Target, an NlpC/P60 domain-containing protein from Bacillaceae: MATAEAIKSEAVYGDGSNVPVVEVGNKWIGNSVYVFGGGRNQSDIARGRFDCSSFVHWAFNQVGVNLGPLTGTSTETLKHKGTAVSVSEMKPGDIVFFDTYKIDGHVGIYVGDGKFIGAQSSTGVAIADMTTGYWKKTFNGRVKRIIN

Starting binder, a 73-residue minibinder: QSEEEKEEEKIKKAIEIAKKIVRRLDLVGDDAFKEGMAEIRKKLGHKLSKDELFYVLMTAMELVYAEEEAARQ

Backbone model:
């Protein structure tokens, strides 16, 4: 089954070029585990142990963007990064927030077509549909653009 | 059976219990999370740490809503 390779190529800019920040995490799909508080040291990262905010920090770091100290990273620190973008204008690479166990309790990276990549507790790193189900119900409309 | 495998089975069973609670109470969002934590602590708080309870409930909520979406197809 070639689904993981197809997923790696889904996000593009309007000109058809790939968006690297949405692609770097593809290797972790099916190869990671959610660990609350994980992903804040190199051993965790090497083993694919992330929580939602550490995965986002890691992905941006892979493309040369430092979102602050790794050990201090949380959804609270990430919601202050970049600039606010309306839901209607969100594009691949924007980070998106969800009201789960708390307001802004979960964060992921928008990959286009109503989907995001993130570390979810049920799956580890995976692409999830934010237009239906749990993620639709918890999406709070906060969208932050870090890379223009 | 290793100690790690026993812990994994404990968590899997806890998730199944939590899924029943989530379905019964129709839990979603942060207010429902607080109610769900109160319920799951009554059933599992003597077996699980606070972090384990968080993980179990978060996972149960994600799974139940994924299952309910699939059933509507």
């Amino acid at each position: 089954m070639a689904t993981a390779e197809a997923i790696k190529s889904e996000a593009v800019y309007g000109d058809g070029s790939n968006v690297p920040v949405v692609e770097v995490g593809n290797k972790w799909i099916g190869n990671s585990v959610y660990v609350f508080g994980g992903g804040r040291n190199q051993s965790d990262i090497a083993r694919g142990r992330f929580d939602c905010s550490s995965f986002v920090h890691w992905a941006f770091n892979q493309v040369g963007v430092n979102l602050g100290p790794l050990t201090g990273t949380s959804t609270e620190t990430l919601k202050h990064k970049g600039t606010a973008v309306s839901v209607s204008e969100m594009k691949p690479g924007d980070i998106v927030f969800f009201d789960t166990y708390k307001i802004d309790g979960h964060v992921g990276i928008y990959v286009g077509d109503g989907k995001f990549i993130g570390a979810q507790s049920s799956t580890g790193v995976a692409i999830a549909d934010m237009t239906t189900g749990y993620w639709k119900k918890t999406f709070n409309g906060r969208v932050k653009r870090i890379i223009n | 059976q290793s100690e790690e495998e026993k812990e994994e089975e404990k968590i899997k069973k806890a998730i199944e219990i939590a899924k029943k609670i989530v379905r019964r109470l129709d839990l979603v969002g942060d207010d429902a999370f607080k109610e769900g934590m109160a319920e799951i602590r009554k059933k599992l708080g003597h077996k699980l740490s606070k972090d384990e309870l968080f993980y179990v409930l978060m996972t149960a909520m994600e799974l139940v809503y994924a299952e309910e979406e699939a059933a509507r197809q």

The target's site is mostly loops, carrying Tyr34, Phe36, Asp99 to Ile103, Ser121, Ser122, Thr132 and Gly133. A strand adds Gln120, and helical residues include Tyr134, Trp135, Lys137 and Thr138. The binder meets it mainly with its third helix (contacts from Phe54 onward), joined by Asp30 and Phe33 in its second helix and Val28 in the preceding loop. All structures and binding effects here are computed, and none is measured. Each round makes swaps in the best binder so far, the incumbent, and is compared with it.

What happens in round 1, with tryptophan in place of Met61 and threonine in place of Leu63?

Prediction: The variant binds far worse, and no reliable complex emerges. In the incumbent, Met61 rests against target Tyr134 and Leu63 against target Ser122. A bulky indole may crowd the first contact, or a small polar side chain may weaken the second.

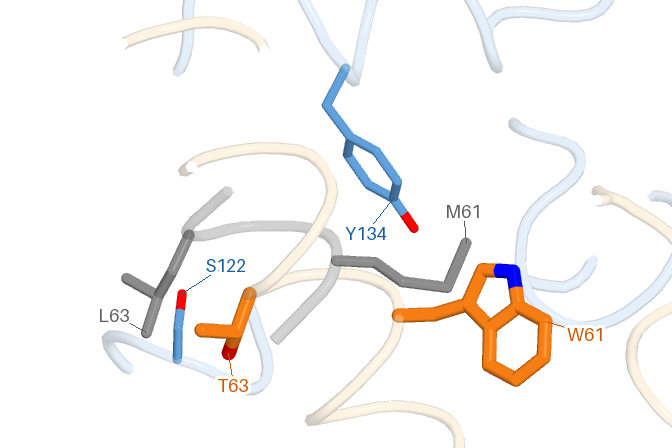
Tryptophan 61 and threonine 63 with target Ser122 and Tyr134, showing old side chains in gray, new ones in orange and target residues in blue. Each close-up shows one of several predicted models, with close polar atoms joined by dashes; a bond that most other predictions lack is treated as absent in the text.

How does round 2 fare, with asparagine in place of Gly29, tyrosine in place of Glu62 and glutamine in place of Leu63?

Prediction: The modelled interface deteriorates sharply, leaving the binder's position uncertain. Gly29, in the loop, only grazes the target. Glu62, however, hydrogen-bonds to the backbones and side chains of target Ser121 and Ser122 and lies against target Tyr134 and Trp135. A phenol probably cannot reproduce that network, and Leu63's packing may suffer too.

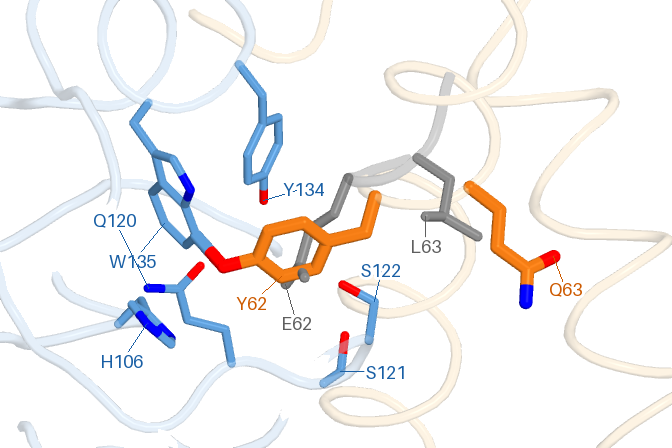
Tyrosine 62 and glutamine 63 with target Ser121, Ser122, Tyr134 and Trp135.

And round 3, with tyrosine in place of Asp30 and isoleucine in place of Glu62?

Prediction: This design binds worse. Tyr30 keeps the backbone hydrogen bond to target Thr100 and leans on target Tyr101 instead of Lys102. Ile62 still touches target Ser122, Tyr134 and Trp135, but its hydrocarbon side chain cannot bond to the serines. Packing alone seems an incomplete substitute.

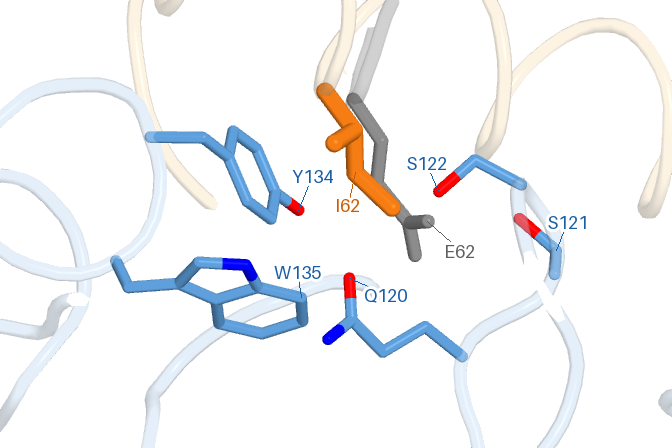
Isoleucine 62 with target Ser121, Ser122, Tyr134 and Trp135.

What comes of arginine in place of Glu7, isoleucine in place of Glu35 and glutamine in place of Met58 in round 4?

Prediction: The modelled interface deteriorates. Positions 7 and 35 have no lasting target contact before or after. Met58 lies against target Phe36, Tyr101 and Ser121, whereas Gln58 hydrogen-bonds to target Thr100 and Ser121. Meanwhile, binder Thr59 and Glu62 lose bonds to that serine. The new polar contacts may not repay those losses and the lost aromatic packing.

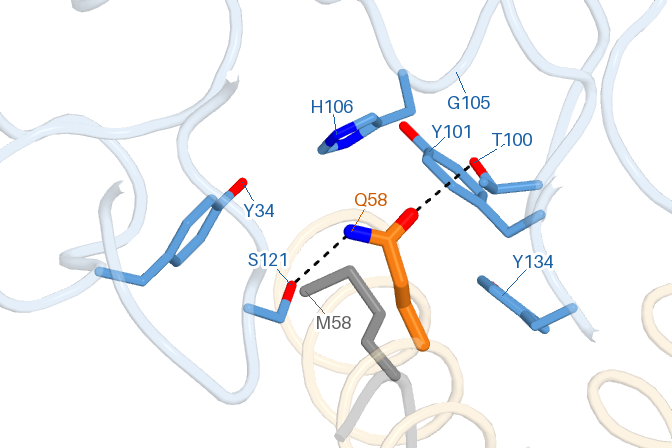
Glutamine 58 with target Tyr34, Thr100, Tyr101 and Ser121.

What about round 5, with tyrosine in place of Asp30, leucine in place of Met61 and methionine in place of Tyr65?

Prediction: Binding is far worse, without a dependable pose. In the incumbent, Met61 and Tyr65 both touch target Tyr134, and Tyr65 also reaches target Lys137. Reshaping both may unsettle that patch. Tyr30 allowed a pose in round 3, so it seems unlikely to be the whole cause.

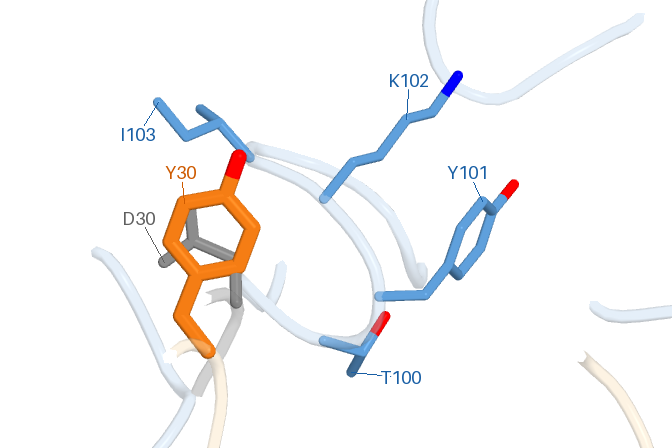
Tyrosine 30 with target Thr100, Tyr101, Lys102 and Ile103.

Where does round 6 lead, with valine in place of Asp30 and arginine in place of Phe54?

Prediction: The modelled interface improves greatly, and this design becomes the incumbent, carrying both swaps forward. Val30 lacks Asp30's backbone bond to target Thr100, but keeps touching target Lys102 and adds Ile103. A compact nonpolar group plausibly suits those hydrocarbon surfaces. Position 54 moves from target Tyr101 to Phe36, where arginine's long, flat-ended side chain can lie against a ring. Neither swap can be credited alone.

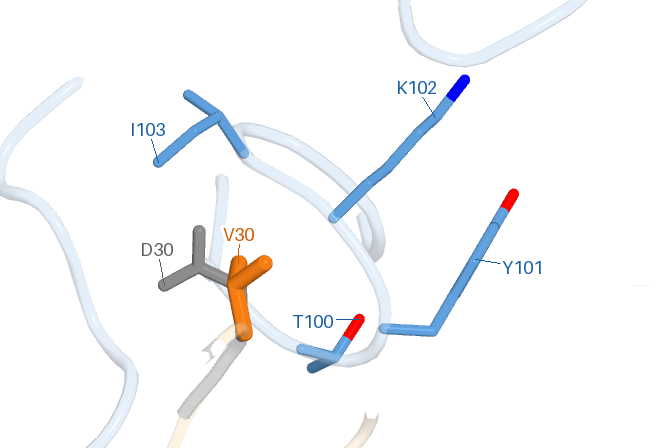
Valine 30 with target Thr100, Tyr101, Lys102 and Ile103.

In round 7, what follows from alanine in place of Tyr55, isoleucine in place of Met61 and proline in place of Glu62?

Prediction: The binder does far worse. Ile61 retains the contact with target Tyr134, but Ala55 hardly reaches target Ser121, where Tyr55 rests. Pro62 gives up the serine hydrogen bonds and only brushes target Ser122. Lacking a backbone amide hydrogen, proline may also distort the helix.

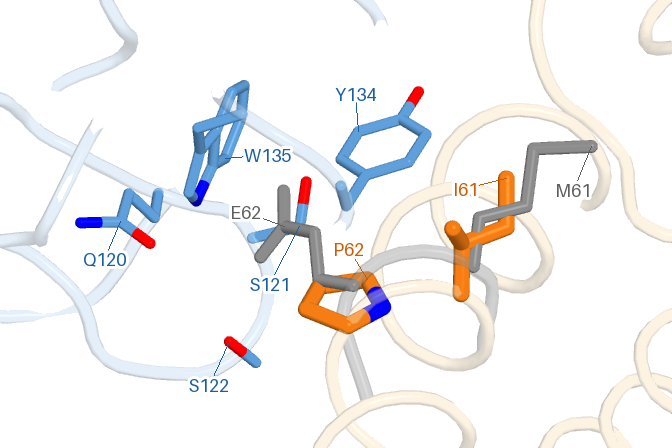
Proline 62 and isoleucine 61 with target Ser121, Ser122, Tyr134 and Trp135.

How do glutamate in place of Tyr55 and asparagine in place of Thr59 perform in round 8?

Prediction: The pair binds worse. Position 55 leaves target Ser121 for target Tyr34 and Phe36, perhaps poor company for a negative charge. Thr59 bonds to target Ser121 through both backbone and side chain, while Asn59 bonds only to the serine's backbone. Binder Met58 and Tyr65 also lose some packing.

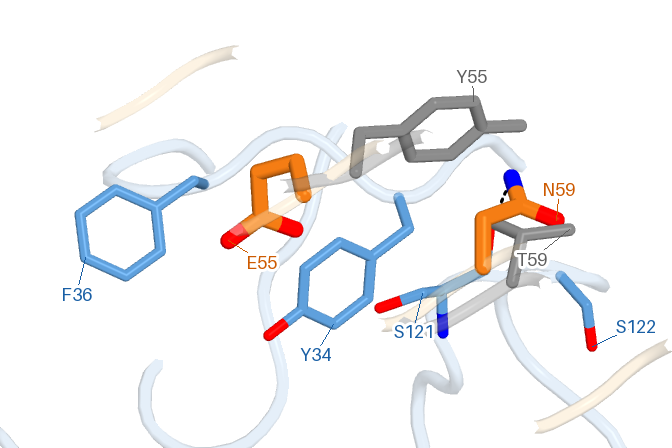
Asparagine 59 and glutamate 55 with target Tyr34, Phe36, Ser121 and Ser122.

What does round 9 bring, with lysine in place of Phe33 and glutamine in place of Glu62?

Prediction: The modelled interface deteriorates severely, and no trustworthy arrangement remains. Lysine removes the ring that meets target Tyr101. Glutamine keeps glutamate's shape but turns an accepting oxygen into a donor group, which may mismatch the target serines. Either could be responsible.

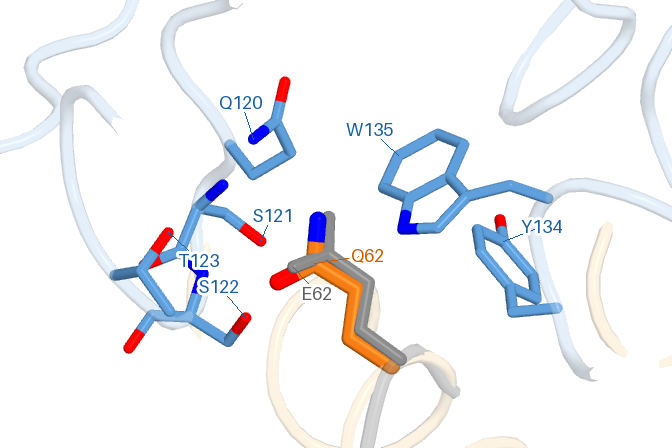
Glutamine 62, laid onto the earlier design's pose, with target Ser121, Ser122, Tyr134 and Trp135.

And phenylalanine in place of Val28 with methionine in place of Phe33, in round 10?

Prediction: This variant binds much worse. Phe28 keeps Val28's contact with target Lys137 and adds target Tyr134, while Met33 still touches target Tyr101. The contacts do not explain the drop.

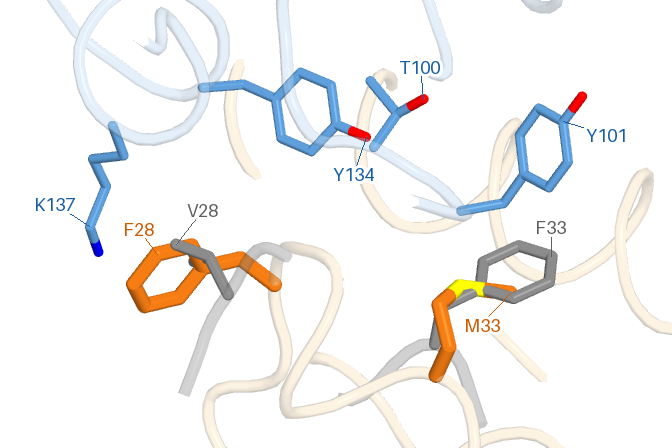
Phenylalanine 28 and methionine 33 with target Tyr101, Tyr134 and Lys137.

What changes in round 11, with threonine in place of Val30, aspartate in place of Arg54 and leucine in place of Thr59?

Prediction: Binding is far worse, and the binder shifts. Thr30 loses Val30's hold on target Lys102 and Ile103, and Asp54 sits against target Phe36 and Tyr101. Leu59, with no hydroxyl, leaves the target's serine loop, and binder Glu62 loses its bonds to that loop's backbone. New contacts elsewhere apparently cannot compensate.

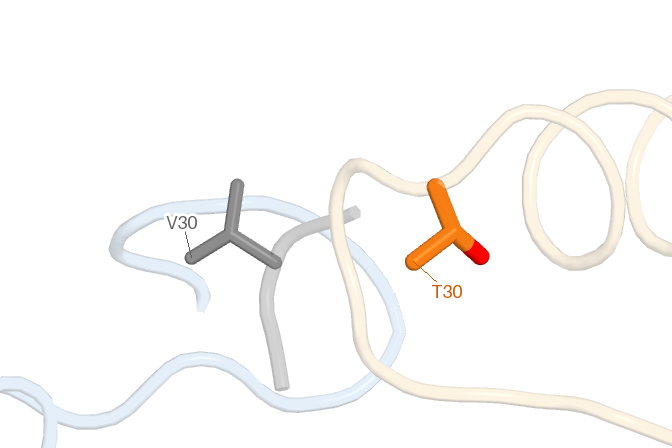
Threonine 30, with the old binder laid onto the new pose and no target residue close enough to draw.

How does round 12 go, with asparagine in place of Val30, methionine in place of Leu63 and glutamate in place of Tyr65?

Prediction: The modelled interface deteriorates markedly, with no settled placement. Asparagine brings a polar group to valine's spot beside target Ile103, and glutamate removes the ring against target Tyr134 and Lys137. Lost nonpolar packing is plausible, though the change beside target Ser122 at position 63 may also matter.

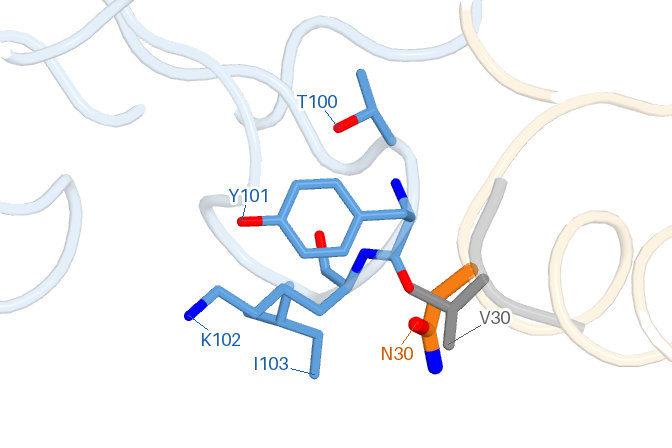
Asparagine 30 with target Thr100, Tyr101, Lys102 and Ile103.

What of histidine in place of Gly29 and tyrosine in place of Glu69 in round 13?

Prediction: The design binds far worse. His29 finds no stable partner, and Tyr69 touches target Thr132 without Glu69's hydrogen bond to it. That loss may contribute, as may removing a flexible glycine from the binder's loop.

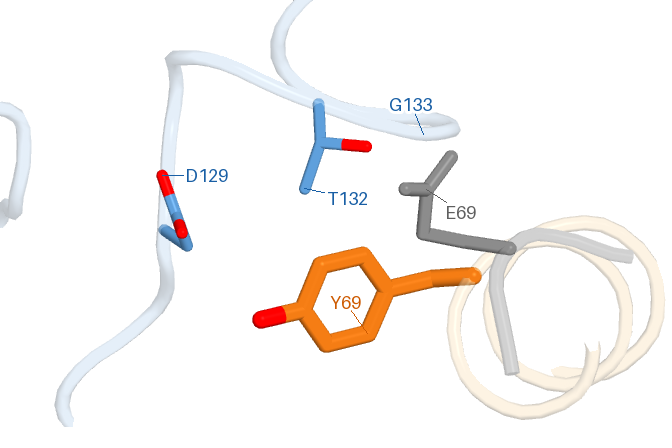
Tyrosine 69 with target Asp129, Thr132 and Gly133.

What results in round 14 from histidine in place of Arg54 and lysine in place of Glu62?

Prediction: Binding is again much worse, and the complex is too uncertain to read. Histidine shortens the side chain that meets target Phe36. Lysine reverses the charge at 62 and cannot accept hydrogen bonds from the target serines, making it the likelier culprit.

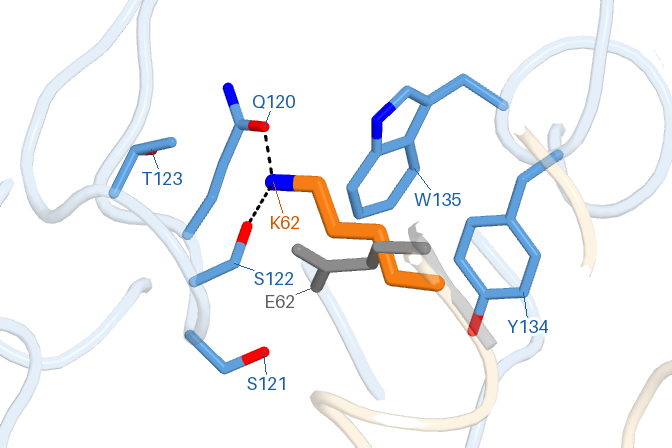
Lysine 62 with target Ser121, Ser122, Tyr134 and Trp135.

How about round 15, with arginine in place of Phe33, methionine in place of Tyr55 and phenylalanine in place of Tyr65?

Prediction: The modelled interface deteriorates steeply, yielding no credible pose. The swaps alter contacts with target Tyr101, Ser121 and Tyr134, respectively. Phe65 keeps its ring, whereas Arg33, like lysine earlier, puts a charge where nonpolar packing may be needed.

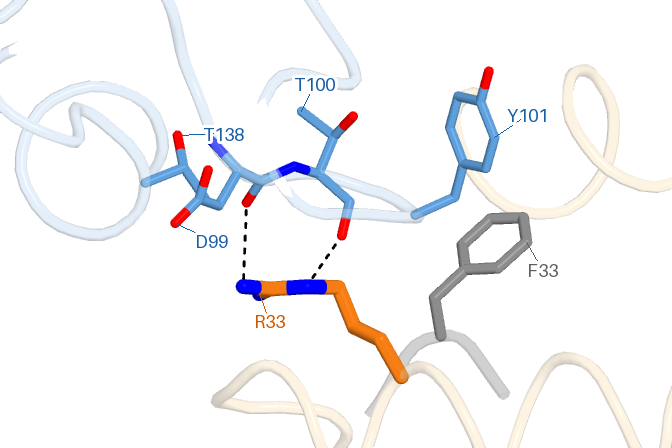
Arginine 33 with target Asp99, Thr100, Tyr101 and Thr138.

In round 16, what do valine in place of Phe33 and arginine in place of Glu69 do?

Prediction: Together they bind far worse. Val33 still touches target Tyr101, though valine offers less surface than a ring. Arg69 stays beside target Thr132 but lacks the hydrogen bond. Both changes could contribute.

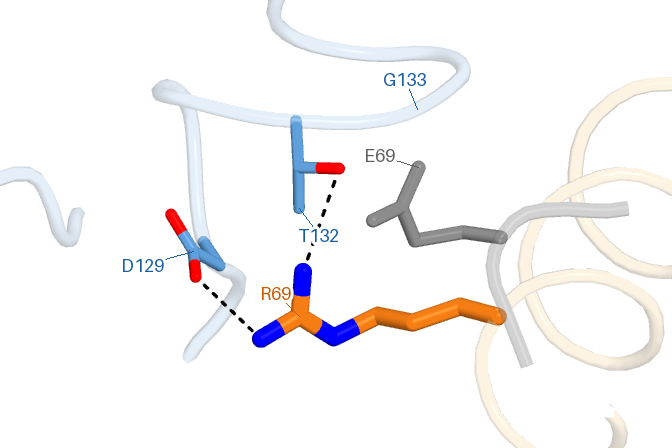
Arginine 69 with target Asp129, Thr132 and Gly133.

And round 17, with tyrosine in place of Phe33, serine in place of Tyr65 and threonine in place of Glu69?

Prediction: Binding is essentially unchanged, and the incumbent stays. Tyr33 preserves a ring against target Tyr101. Ser65 leaves target Lys137 but still touches Tyr134 and bonds to its backbone. Thr69 scarcely reaches target Thr132. The ring at 65 and the bond from 69 thus seem dispensable in this combination, which turns suspicion toward the partner swaps in rounds 13 and 16.

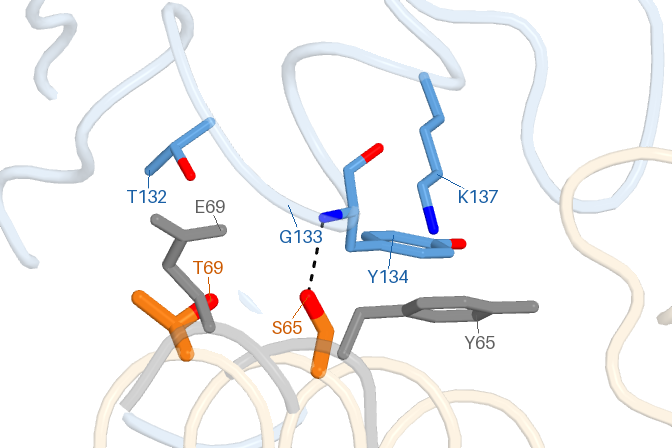
Serine 65 and threonine 69 with target Thr132, Gly133, Tyr134 and Lys137.

What follows in round 18 from methionine in place of Phe33, aspartate in place of Glu62 and alanine in place of Tyr65?

Prediction: The modelled interface deteriorates heavily, and the binder's location is unresolved. Aspartate keeps the charge but is a carbon shorter, perhaps too short for the target serines. The rings facing target Tyr101 and Tyr134 also disappear, so the cause is ambiguous.

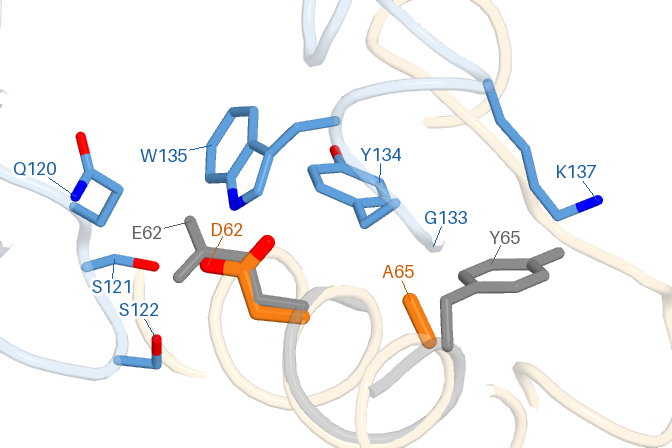
Aspartate 62 and alanine 65, laid onto the earlier design's pose, with target Ser121, Ser122, Tyr134 and Lys137.

What happens in round 19, with tyrosine in place of His46, isoleucine in place of Tyr55 and valine in place of Met61?

Prediction: This variant binds better and becomes the incumbent. Position 46, in the second helix, makes no lasting target contact either way. Position 55 trades target Ser121 for Phe36, a natural partner for nonpolar isoleucine, while binder Arg54 moves to target Tyr101. Val61 maintains the contact with target Tyr134 with less bulk. The gain belongs to the combination.

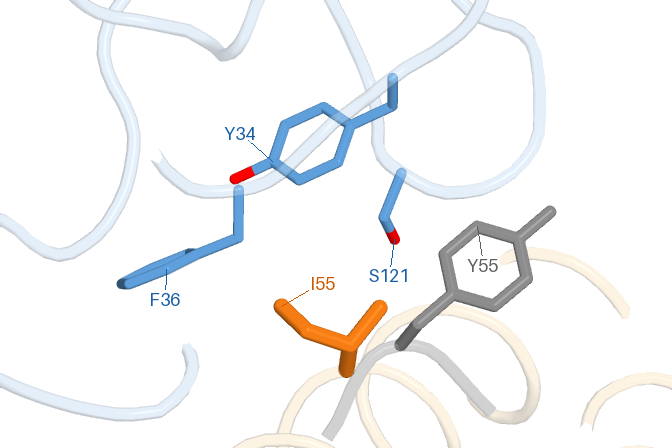
Isoleucine 55 with target Tyr34, Phe36 and Ser121.

The best design overall carries Val30, Tyr46, Arg54, Ile55 and Val61. It is predicted to bind far better than the start, with a confidently modelled interface.

Final binder: QSEEEKEEEKIKKAIEIAKKIVRRLDLVGVDAFKEGMAEIRKKLGYKLSKDELRIVLMTAVELVYAEEEAARQ

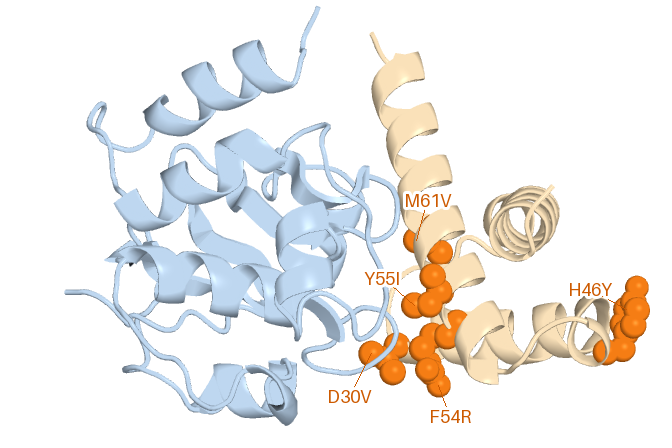
The final complex, with the target pale blue, the binder pale orange and side chains that differ from the start as orange spheres.

So what does this target want? Since swaps always come in groups, the answer is an inference. The predictions favor glutamate at binder position 62 and threonine at 59, hydrogen-bonding to the target's Ser121–Ser122 loop. Every design replacing either is predicted to bind worse.

Around that polar center, they favor an aromatic ring at 33, methionine at 58 and arginine at 54 against target Tyr101. They also favor compact nonpolar side chains: valine at 30 by target Lys102 and Ile103, isoleucine at 55 on target Phe36, and valine at 61 on target Tyr134. Val28, Gly29 and Leu63 are best left alone on this evidence, while 65 and 69 allow some latitude.

The predictions count against losing the ring at 33, placing acids at 54 or 55, and trading nonpolar packing at 30 or 58 for polar side chains.